# Side-chain swaps in a minibinder for gluconokinase

The target was gluconokinase from Sphingomonadales.

Target sequence: MSKARYRGLVVIGPSGNGKSTFGRALAERLRWSFVEGDDHHPRANVAKMARGEPLTDEDRAPFLDSIAHALSSGQAVAACSALKRVYRERMSEASGLPLLFVLPQVGRQELQRRMEKRTGHFMPTAMLQSQLNTFEPPASDEACMVLDGTLPPEQFAEAVTAYLTSGN

Starting binder: MSEEAVELFVQFVEALRRANKITDPEERKRKKRERARATARRYMELLRFSEEQKKRLTAEALAIADADDQEPGLLPAGRFLKIVADAE

The predicted pose of the binder on its target:
């Protein structure tokens, strides 16, 4: 498992899995800063998304680099979907830090329920499926911790903190 | 979508980013919802919407504001932006 002392954490996964909520709780418990990844898209990316155009890996590069640079001072938790392995690798390299990725695992049915409850409308099945199809779960050789995404945020943060301080 | 409609959406996202810096959760939620309503009004000034579309536009803007862990354009933003595109 992980043996390195991690200087930054990235909470990852598909939309609806609680990334920002868990990331904020974790940052609060650690007394680390919190980085909302969505805030790091350049205006051009936001405009492209508004036009309904999918972002390419090239479009994502400056966004991932911006998050990584925000993490580079250390003692920070970011929320970022980081659905592909190459995105996670880029963030680690650009930050210059040993990063731990943390995945709140939530089943498809629960993801759909959460999004429908929040909006009061059913979530389009195709949109959720597209994210799940894109998602490359962390491989065993990646520095990633997987946790039950239905945990209360405080219990999630406690578990991650215990992991960080346990037998390395 | 017109450049004006795209720019309004970019401005909405930027306003939400500023509001995300508010540490008090209740104040953050209130501010984000305020921005959503203001954005919906700006679109109503730019475009013509039926009364049903106006209700849906506001509801979808609020859904974006209430979404803690969504990226723009993936879930409620898509529905919001479709309403805007249909009105153009």
């Amino acid at each position: 498992m992980s043996k390195a002392r991690y200087r930054g954490l990235v909470v990852i996964g598909p939309s609806g899995n609680g990334k920002s909520t868990f990331g904020r709780a974790l940052a609060e418990r650690l007394r680390w800063s919190f980085v909302e990844g969505d805030d790091h898209h350049p205006r051009a990316n936001v405009a492209k998304m508004a036009r309904g155009e999918p972002l390419t890996d090239e479009d994502r590069a400056p966004f991932l680099d911006s998050i990584a640079h925000a993490l580079s001072s250390g003692q920070a938790v970011a929320a970022c979907s980081a659905l592909k392995r190459v995105y996670r690798e880029r963030m680690s390299e650009a930050s210059g830090l040993p990063l731990l990725f943390v995945l709140p695992q939530v089943g498809r049915q629960e993801l759909q329920r959460r999004m429908e409850k929040r909006t009061g409308h059913f979530m389009p099945t195709a949109m959720l499926q597209s994210q799940l199809n894109t998602f490359e779960p962390p491989a065993s050789d990646e520095a990633c911790m997987v946790l039950d995404g239905t945990l209360p945020p405080e219990q999630f943060a406690e578990a991650v903190t215990a992991y960080l301080t346990s037998g390395n | 979508m017109s450049e004006e409609a795209v720019e309004l959406f970019v401005q909405f996202v930027e306003a939400l980013r500023r509001a995300n810096k508010i540490t008090d959760p209740e104040e953050r939620k209130r501010k984000k919802r305020e921005r959503a309503r203001a954005t919906a009004r700006r679109y109503m000034e730019l475009l013509r919407f039926s009364e049903e579309q106006k209700k849906r536009l506001t509801a979808e803007a609020l859904a974006i504001a209430d979404a803690d862990d969504q990226e723009p354009g993936l879930l409620p933003a898509g529905r919001f932006l479709k309403i805007v595109a249909d009105a153009e």

All structures and verdicts on binding here came from computation, and none from experiment.

## The binder's first helix

Round 1 changed the binder's glutamate 7 to aspartate, a swap computed to be unfavorable. Glu7 had formed a salt bridge with the target's Arg43, whereas Asp7 found no lasting partner, and the binder shifted. Aspartate has the same charge but is one carbon shorter, which suggested that reach mattered as well as charge.

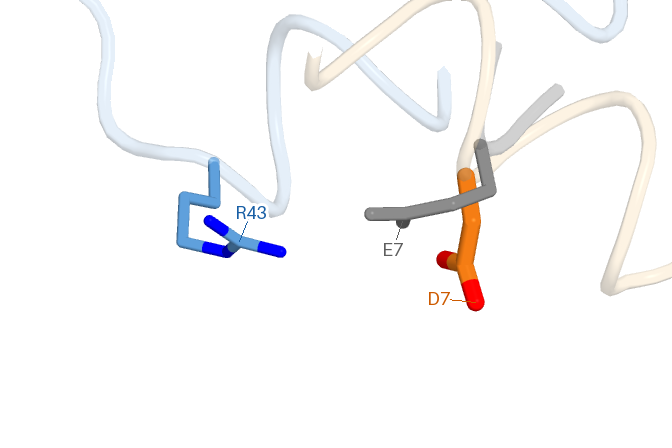
Glutamate 7 to aspartate near the target's Arg43, with the old side chain in gray, the new one in orange and target residues in blue. Throughout, dashed lines are the polar contacts of just the one model drawn; some don't hold up in repeat predictions, and the text doesn't count them.

In round 2, valine 10 to methionine was predicted to destabilize the complex severely. Val10 had rested against the target's Arg43, Val46 and Ala47. The variant could not be docked reliably, so its contacts were unknown, but a long side chain may have been too much for a space that suited compact valine.

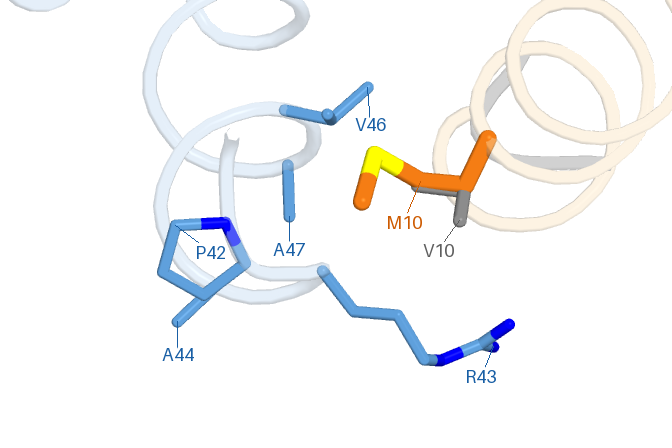
Valine 10 to methionine, overlaid on the earlier pose, near the target's Arg43, Val46 and Ala47.

Round 3 swapped arginine 17 to methionine and was superior by the score. Arg17 had lain against the target's Asp39 and hydrogen-bonded to the backbone of Asp39 and His41. Met17 gave up those bonds but kept the packing, and the binder's Asn20 now also packed against Asp39. Perhaps a neutral side chain, which sheds water more cheaply than arginine, was enough here. This variant became the best design so far.

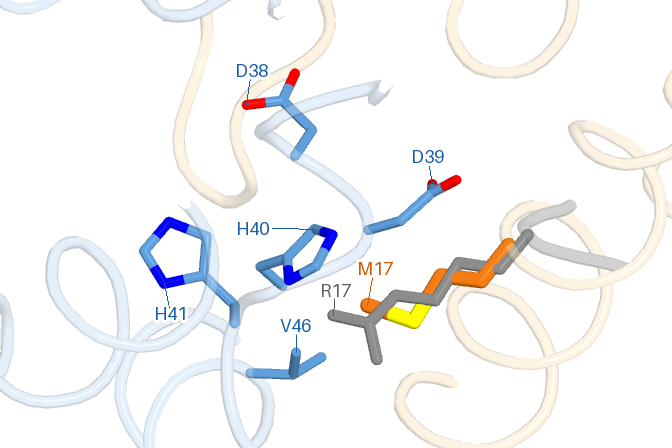
Arginine 17 to methionine beside the target's Asp39 and His41.

Valine 10 to isoleucine, in round 4, was expected to hurt. Ile10 met the same target residues as valine, Arg43, Val46 and Ala47, but the binder moved. Its Asp68 lost a hydrogen bond to the target's Ser20 and a salt bridge to Arg118, while its Glu71 gained salt bridges to Lys19 and Arg118. Even one extra carbon seemed enough to disturb the fit.

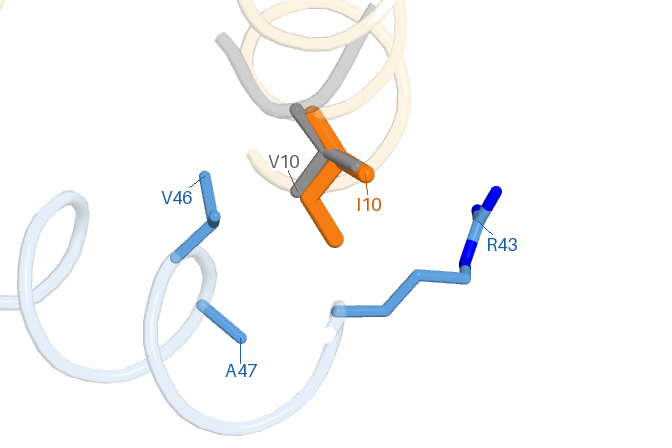
Valine 10 to isoleucine against the target's Arg43, Val46 and Ala47.

Round 5 combined glutamate 7 to glutamine, asparagine 20 to aspartate and leucine 75 to isoleucine, and was predicted to be very harmful. No trustworthy pose emerged. Glutamine removed the charge that had paired with the target's Arg43, and aspartate put a negative charge where Asn20 had hydrogen-bonded to the target's Asp39. Isoleucine reshaped a fourth-helix side chain that had touched the target's Met123 and Met127. Any of these could have contributed.

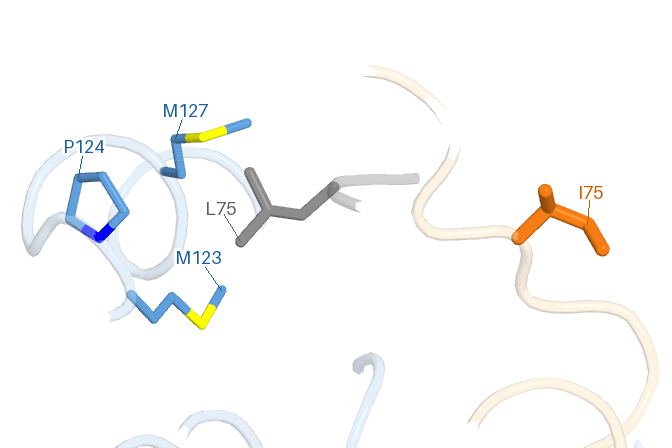
Leucine 75 to isoleucine, overlaid on the earlier pose, near the target's Met123, Pro124 and Met127.

Round 6 tried glutamate 7 to tyrosine, which was far inferior by the score. The salt bridge to the target's Arg43 was not available to an uncharged ring, and the modelled binder had no dependable position. As with aspartate, the likely lesson was that this site wanted a carboxylate on a long enough arm.

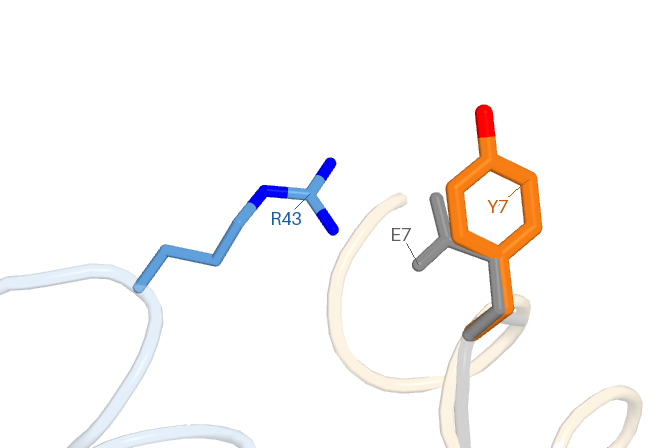
Glutamate 7 to tyrosine, overlaid on the earlier pose, near the target's Arg43.

In round 7, valine 6 to tryptophan, methionine 17 to aspartate and aspartate 69 to isoleucine were together computed to be highly unfavorable. The placement of the binder became uncertain. Tryptophan added bulk where Val6 had met the target's Ala47 and Ala50, aspartate brought a like charge toward the target's Asp39, and isoleucine could not keep Asp69's salt bridge to the target's Lys19. Their separate effects were unknown.

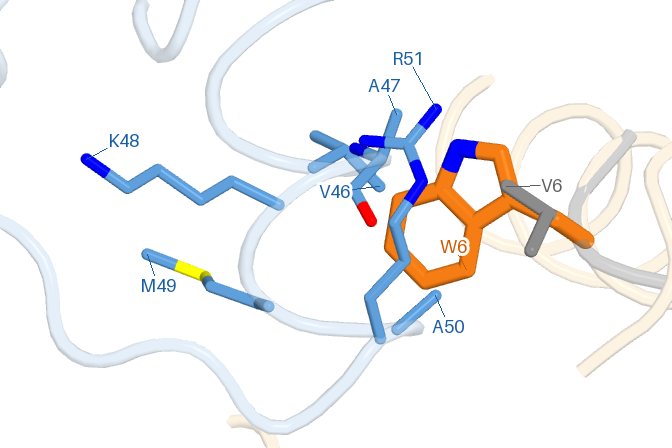
Valine 6 to tryptophan, overlaid on the earlier pose, near the target's Ala47, Ala50 and Arg51.

Round 8 changed valine 6 to methionine and was predicted to be harmful. Met6 still touched the target's Ala47 and Ala50, but the binder's Phe9 and Val10 both lost their hold on the target's Val46. The longer side chain may have propped the two helices apart. The best design so far remained the one from round 3.

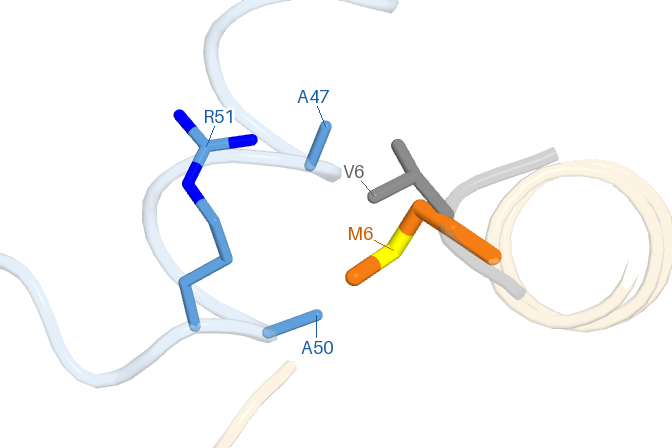
Valine 6 to methionine against the target's Ala47, Ala50 and Arg51.

## The later helices and the Asp68 loop

Round 9 brought together threonine 39 to phenylalanine, alanine 77 to leucine and arginine 79 to glutamine, a set predicted to stabilize the complex greatly. Binder positions 39 and 77, in the second and fourth helices, made no persistent target contact before or after. Arg79 had only grazed the target's Thr119 and His121, whereas Gln79 settled against Gly52.

The binder also shifted. Its Glu60 reached the target's Phe122, and its Asp68 gained hydrogen bonds to the backbone of Gly18 and Lys19, while contacts from its Pro72, Leu75 and Leu81 to the target's Met49, Met127 and Ala50, respectively, were lost. The larger hydrophobic side chains may have altered the binder's internal packing, but no single swap could be credited. All three were carried forward, with Met17, in the best design so far.

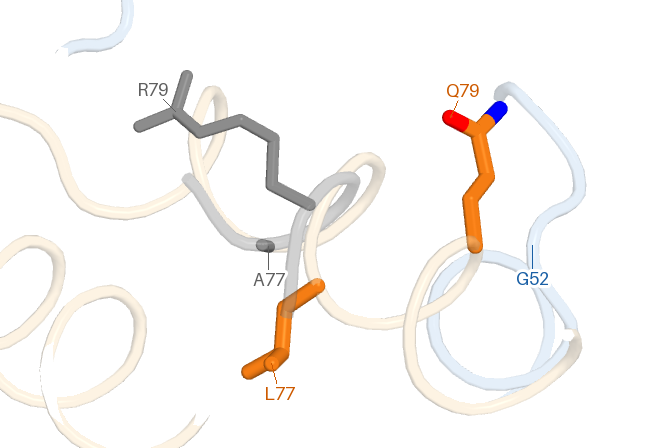
Arginine 79 to glutamine and alanine 77 to leucine, with the old binder overlaid on the new pose and the target's Gly52 shown.

For round 10, methionine 17 to glutamine, arginine 56 to glutamine and glutamine 79 to arginine were expected to hurt badly. Gln17 still lay against the target's Asp39, Gln56 lost arginine's faint touch on Phe122, and the restored Arg79 leaned on His121 instead of Gly52. The pose moved, parting the binder's Glu60 from Phe122. The result was consistent with a benefit from Gln79, but the other two swaps prevented a clean test.

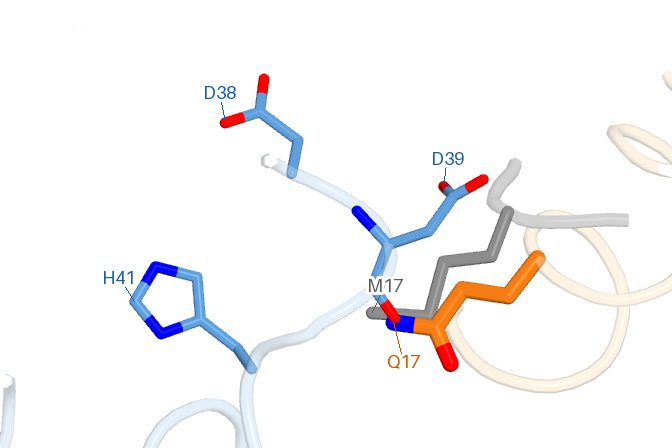
Methionine 17 to glutamine near the target's Asp38, Asp39 and His41.

Aspartate 68 to histidine, the swap of round 11, was predicted to destabilize the complex markedly. From a binder loop, Asp68 had hydrogen-bonded to the backbone of the target's Gly16, Gly18 and Lys19, bonded through its own backbone to Ser20, and formed a salt bridge with Arg118. His68 merely brushed the target's Asp39, and the binder adopted a different pose. Glycine-rich loops often cradle an anion with their backbone NH groups, so a small carboxylate probably suited this site as a bulkier, largely neutral ring could not.

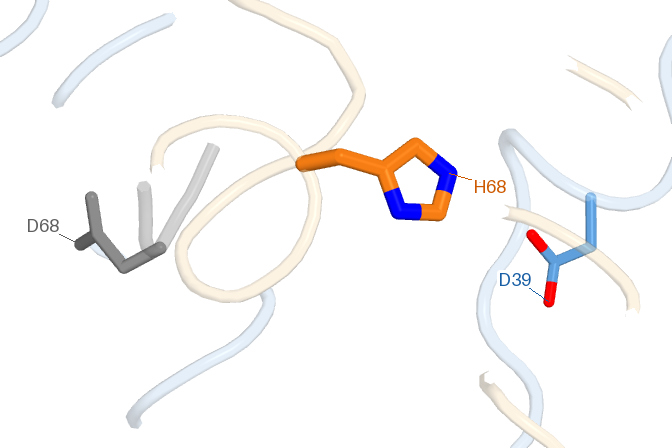
Aspartate 68 to histidine, with the old binder overlaid on the new pose and the target's Asp39 shown.

## Around the target's Val46 and Asp39

Round 12 swapped phenylalanine 9 to histidine and was much inferior by the score. Phe9 had covered the target's Val46 and Ala50, but His9 kept only Ala50. The binder shifted, and its Asp68 lost the bond to the backbone of the target's Lys19. A smaller, more polar ring was presumably a poor cover for this nonpolar patch.

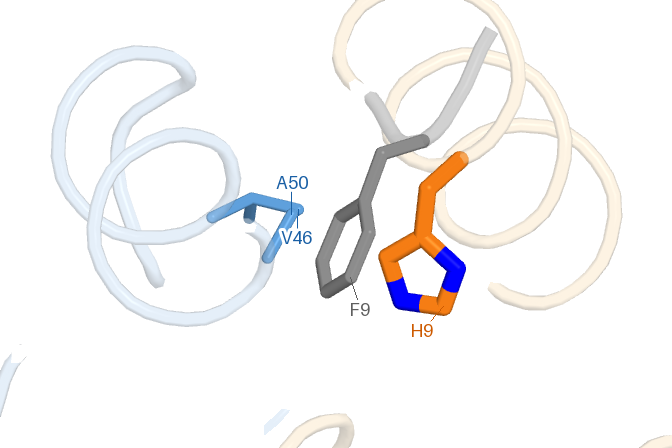
Phenylalanine 9 to histidine beside the target's Val46 and Ala50.

In round 13, valine 10 to histidine was computed to be strongly unfavorable. Valine's fit against the target's Arg43, Val46 and Ala47 gave way to a complex that could not be modelled with confidence. Methionine, isoleucine and histidine differ in shape and polarity, yet all are larger than valine, which pointed to limited room as the shared problem.

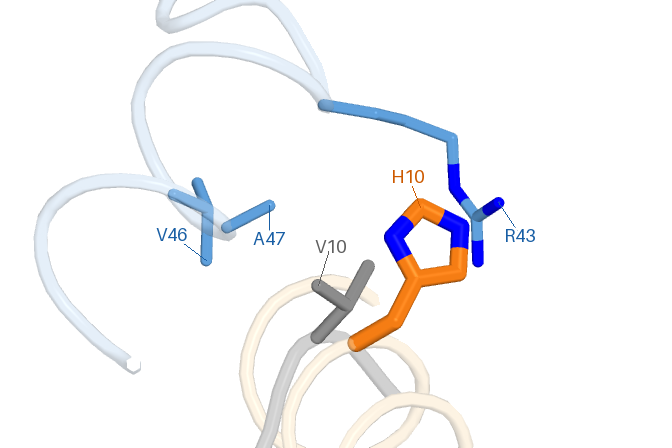
Valine 10 to histidine, overlaid on the earlier pose, near the target's Arg43, Val46 and Ala47.

Round 14 took methionine 17 to phenylalanine, which was predicted to be harmless, with no clear gain. Phe17 kept the contact with the target's Asp39 and added Asp38. Elsewhere, the binder's Asp69 gained a hydrogen bond to the target's Ser15, while its Asp68 lost one to Gly18 and its Glu71 came near the like-charged Asp38. The site appeared to accept either hydrophobic side chain, and Met17 was retained.

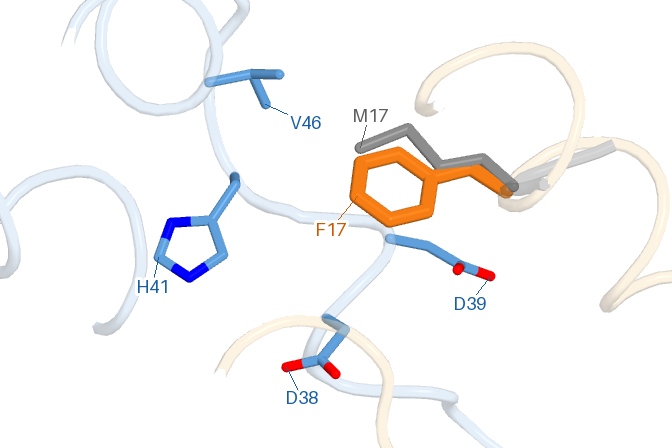
Methionine 17 to phenylalanine near the target's Asp38, Asp39 and His41.

Round 15 grouped glutamate 7 to lysine, valine 13 to isoleucine and lysine 82 to leucine, and the trio was expected to hurt considerably. Lys7 lost the salt bridge to the target's Arg43 and held no stable contact. Ile13 met the target's Val46 as valine had, and Leu82, like lysine, scarcely reached Arg51. Given the earlier swaps at position 7, the charge reversal was the likeliest cause, though it was not tested alone.

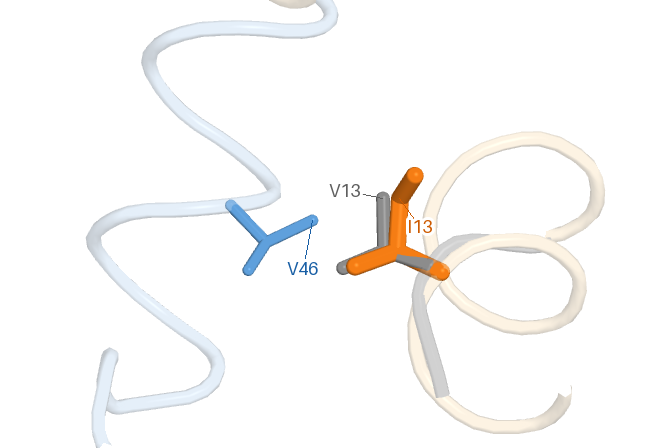
Valine 13 to isoleucine against the target's Val46.

## The third and fourth helices

In round 16, arginine 56 to histidine, alanine 63 to valine and glutamate 71 to tyrosine were jointly computed to be unfavorable. His56 lost a marginal contact with the target's Phe122, while Val63 touched Arg118 as well as Thr119. Tyr71 kept glutamate's packing against the target's His41 and Met49 and added Leu55 and a backbone hydrogen bond to Asp38, but gave up the salt bridge to Arg60. The binder's Asp68 also lost its bond to the target's Gly18. The added packing may not have repaid these polar losses, although the swaps could not be judged individually.

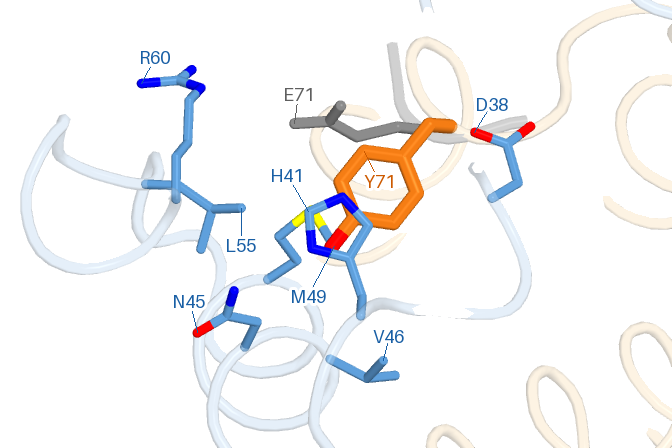
Glutamate 71 to tyrosine among the target's Asp38, His41, Met49, Leu55 and Arg60.

## What the target wants from a binder

The best design overall came from round 9 and carried Met17, Phe39, Leu77 and Gln79. It was far superior to the starting binder by the score, and its interface was predicted with confidence.

Final binder: MSEEAVELFVQFVEALMRANKITDPEERKRKKRERARAFARRYMELLRFSEEQKKRLTAEALAIADADDQEPGLLPLGQFLKIVADAE

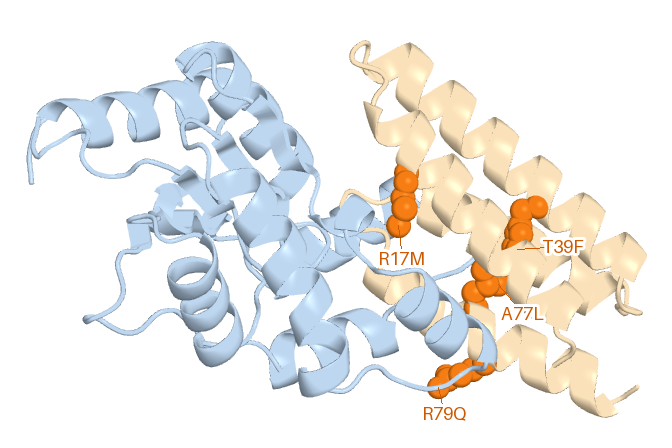
The whole final complex, with the target in pale blue, the binder in pale orange and side chains that differ from the start as orange spheres.

The predictions favored a close-fitting nonpolar face on the binder's first helix: small valines at positions 6 and 10 and a phenylalanine at 9, joined by Val13, against the target's Val46, Ala47 and Ala50. Position 17, beside the target's Asp39, did best with methionine or phenylalanine.

They also favored well-placed acids on the binder, above all Glu7 reaching the target's Arg43 and Asp68 lodged between the glycine-rich loop and Arg118. The binder's Glu14, Asp69 and Glu71 added modelled salt bridges to Arg43, Lys19 and Arg60, respectively, but were never varied alone. Phe39, Leu77 and Gln79 were supported only as a set.

The computed results argued against enlarging binder positions 6 or 10, putting a polar ring at 9, shortening Glu7, or removing the negative charge at 7 or 68.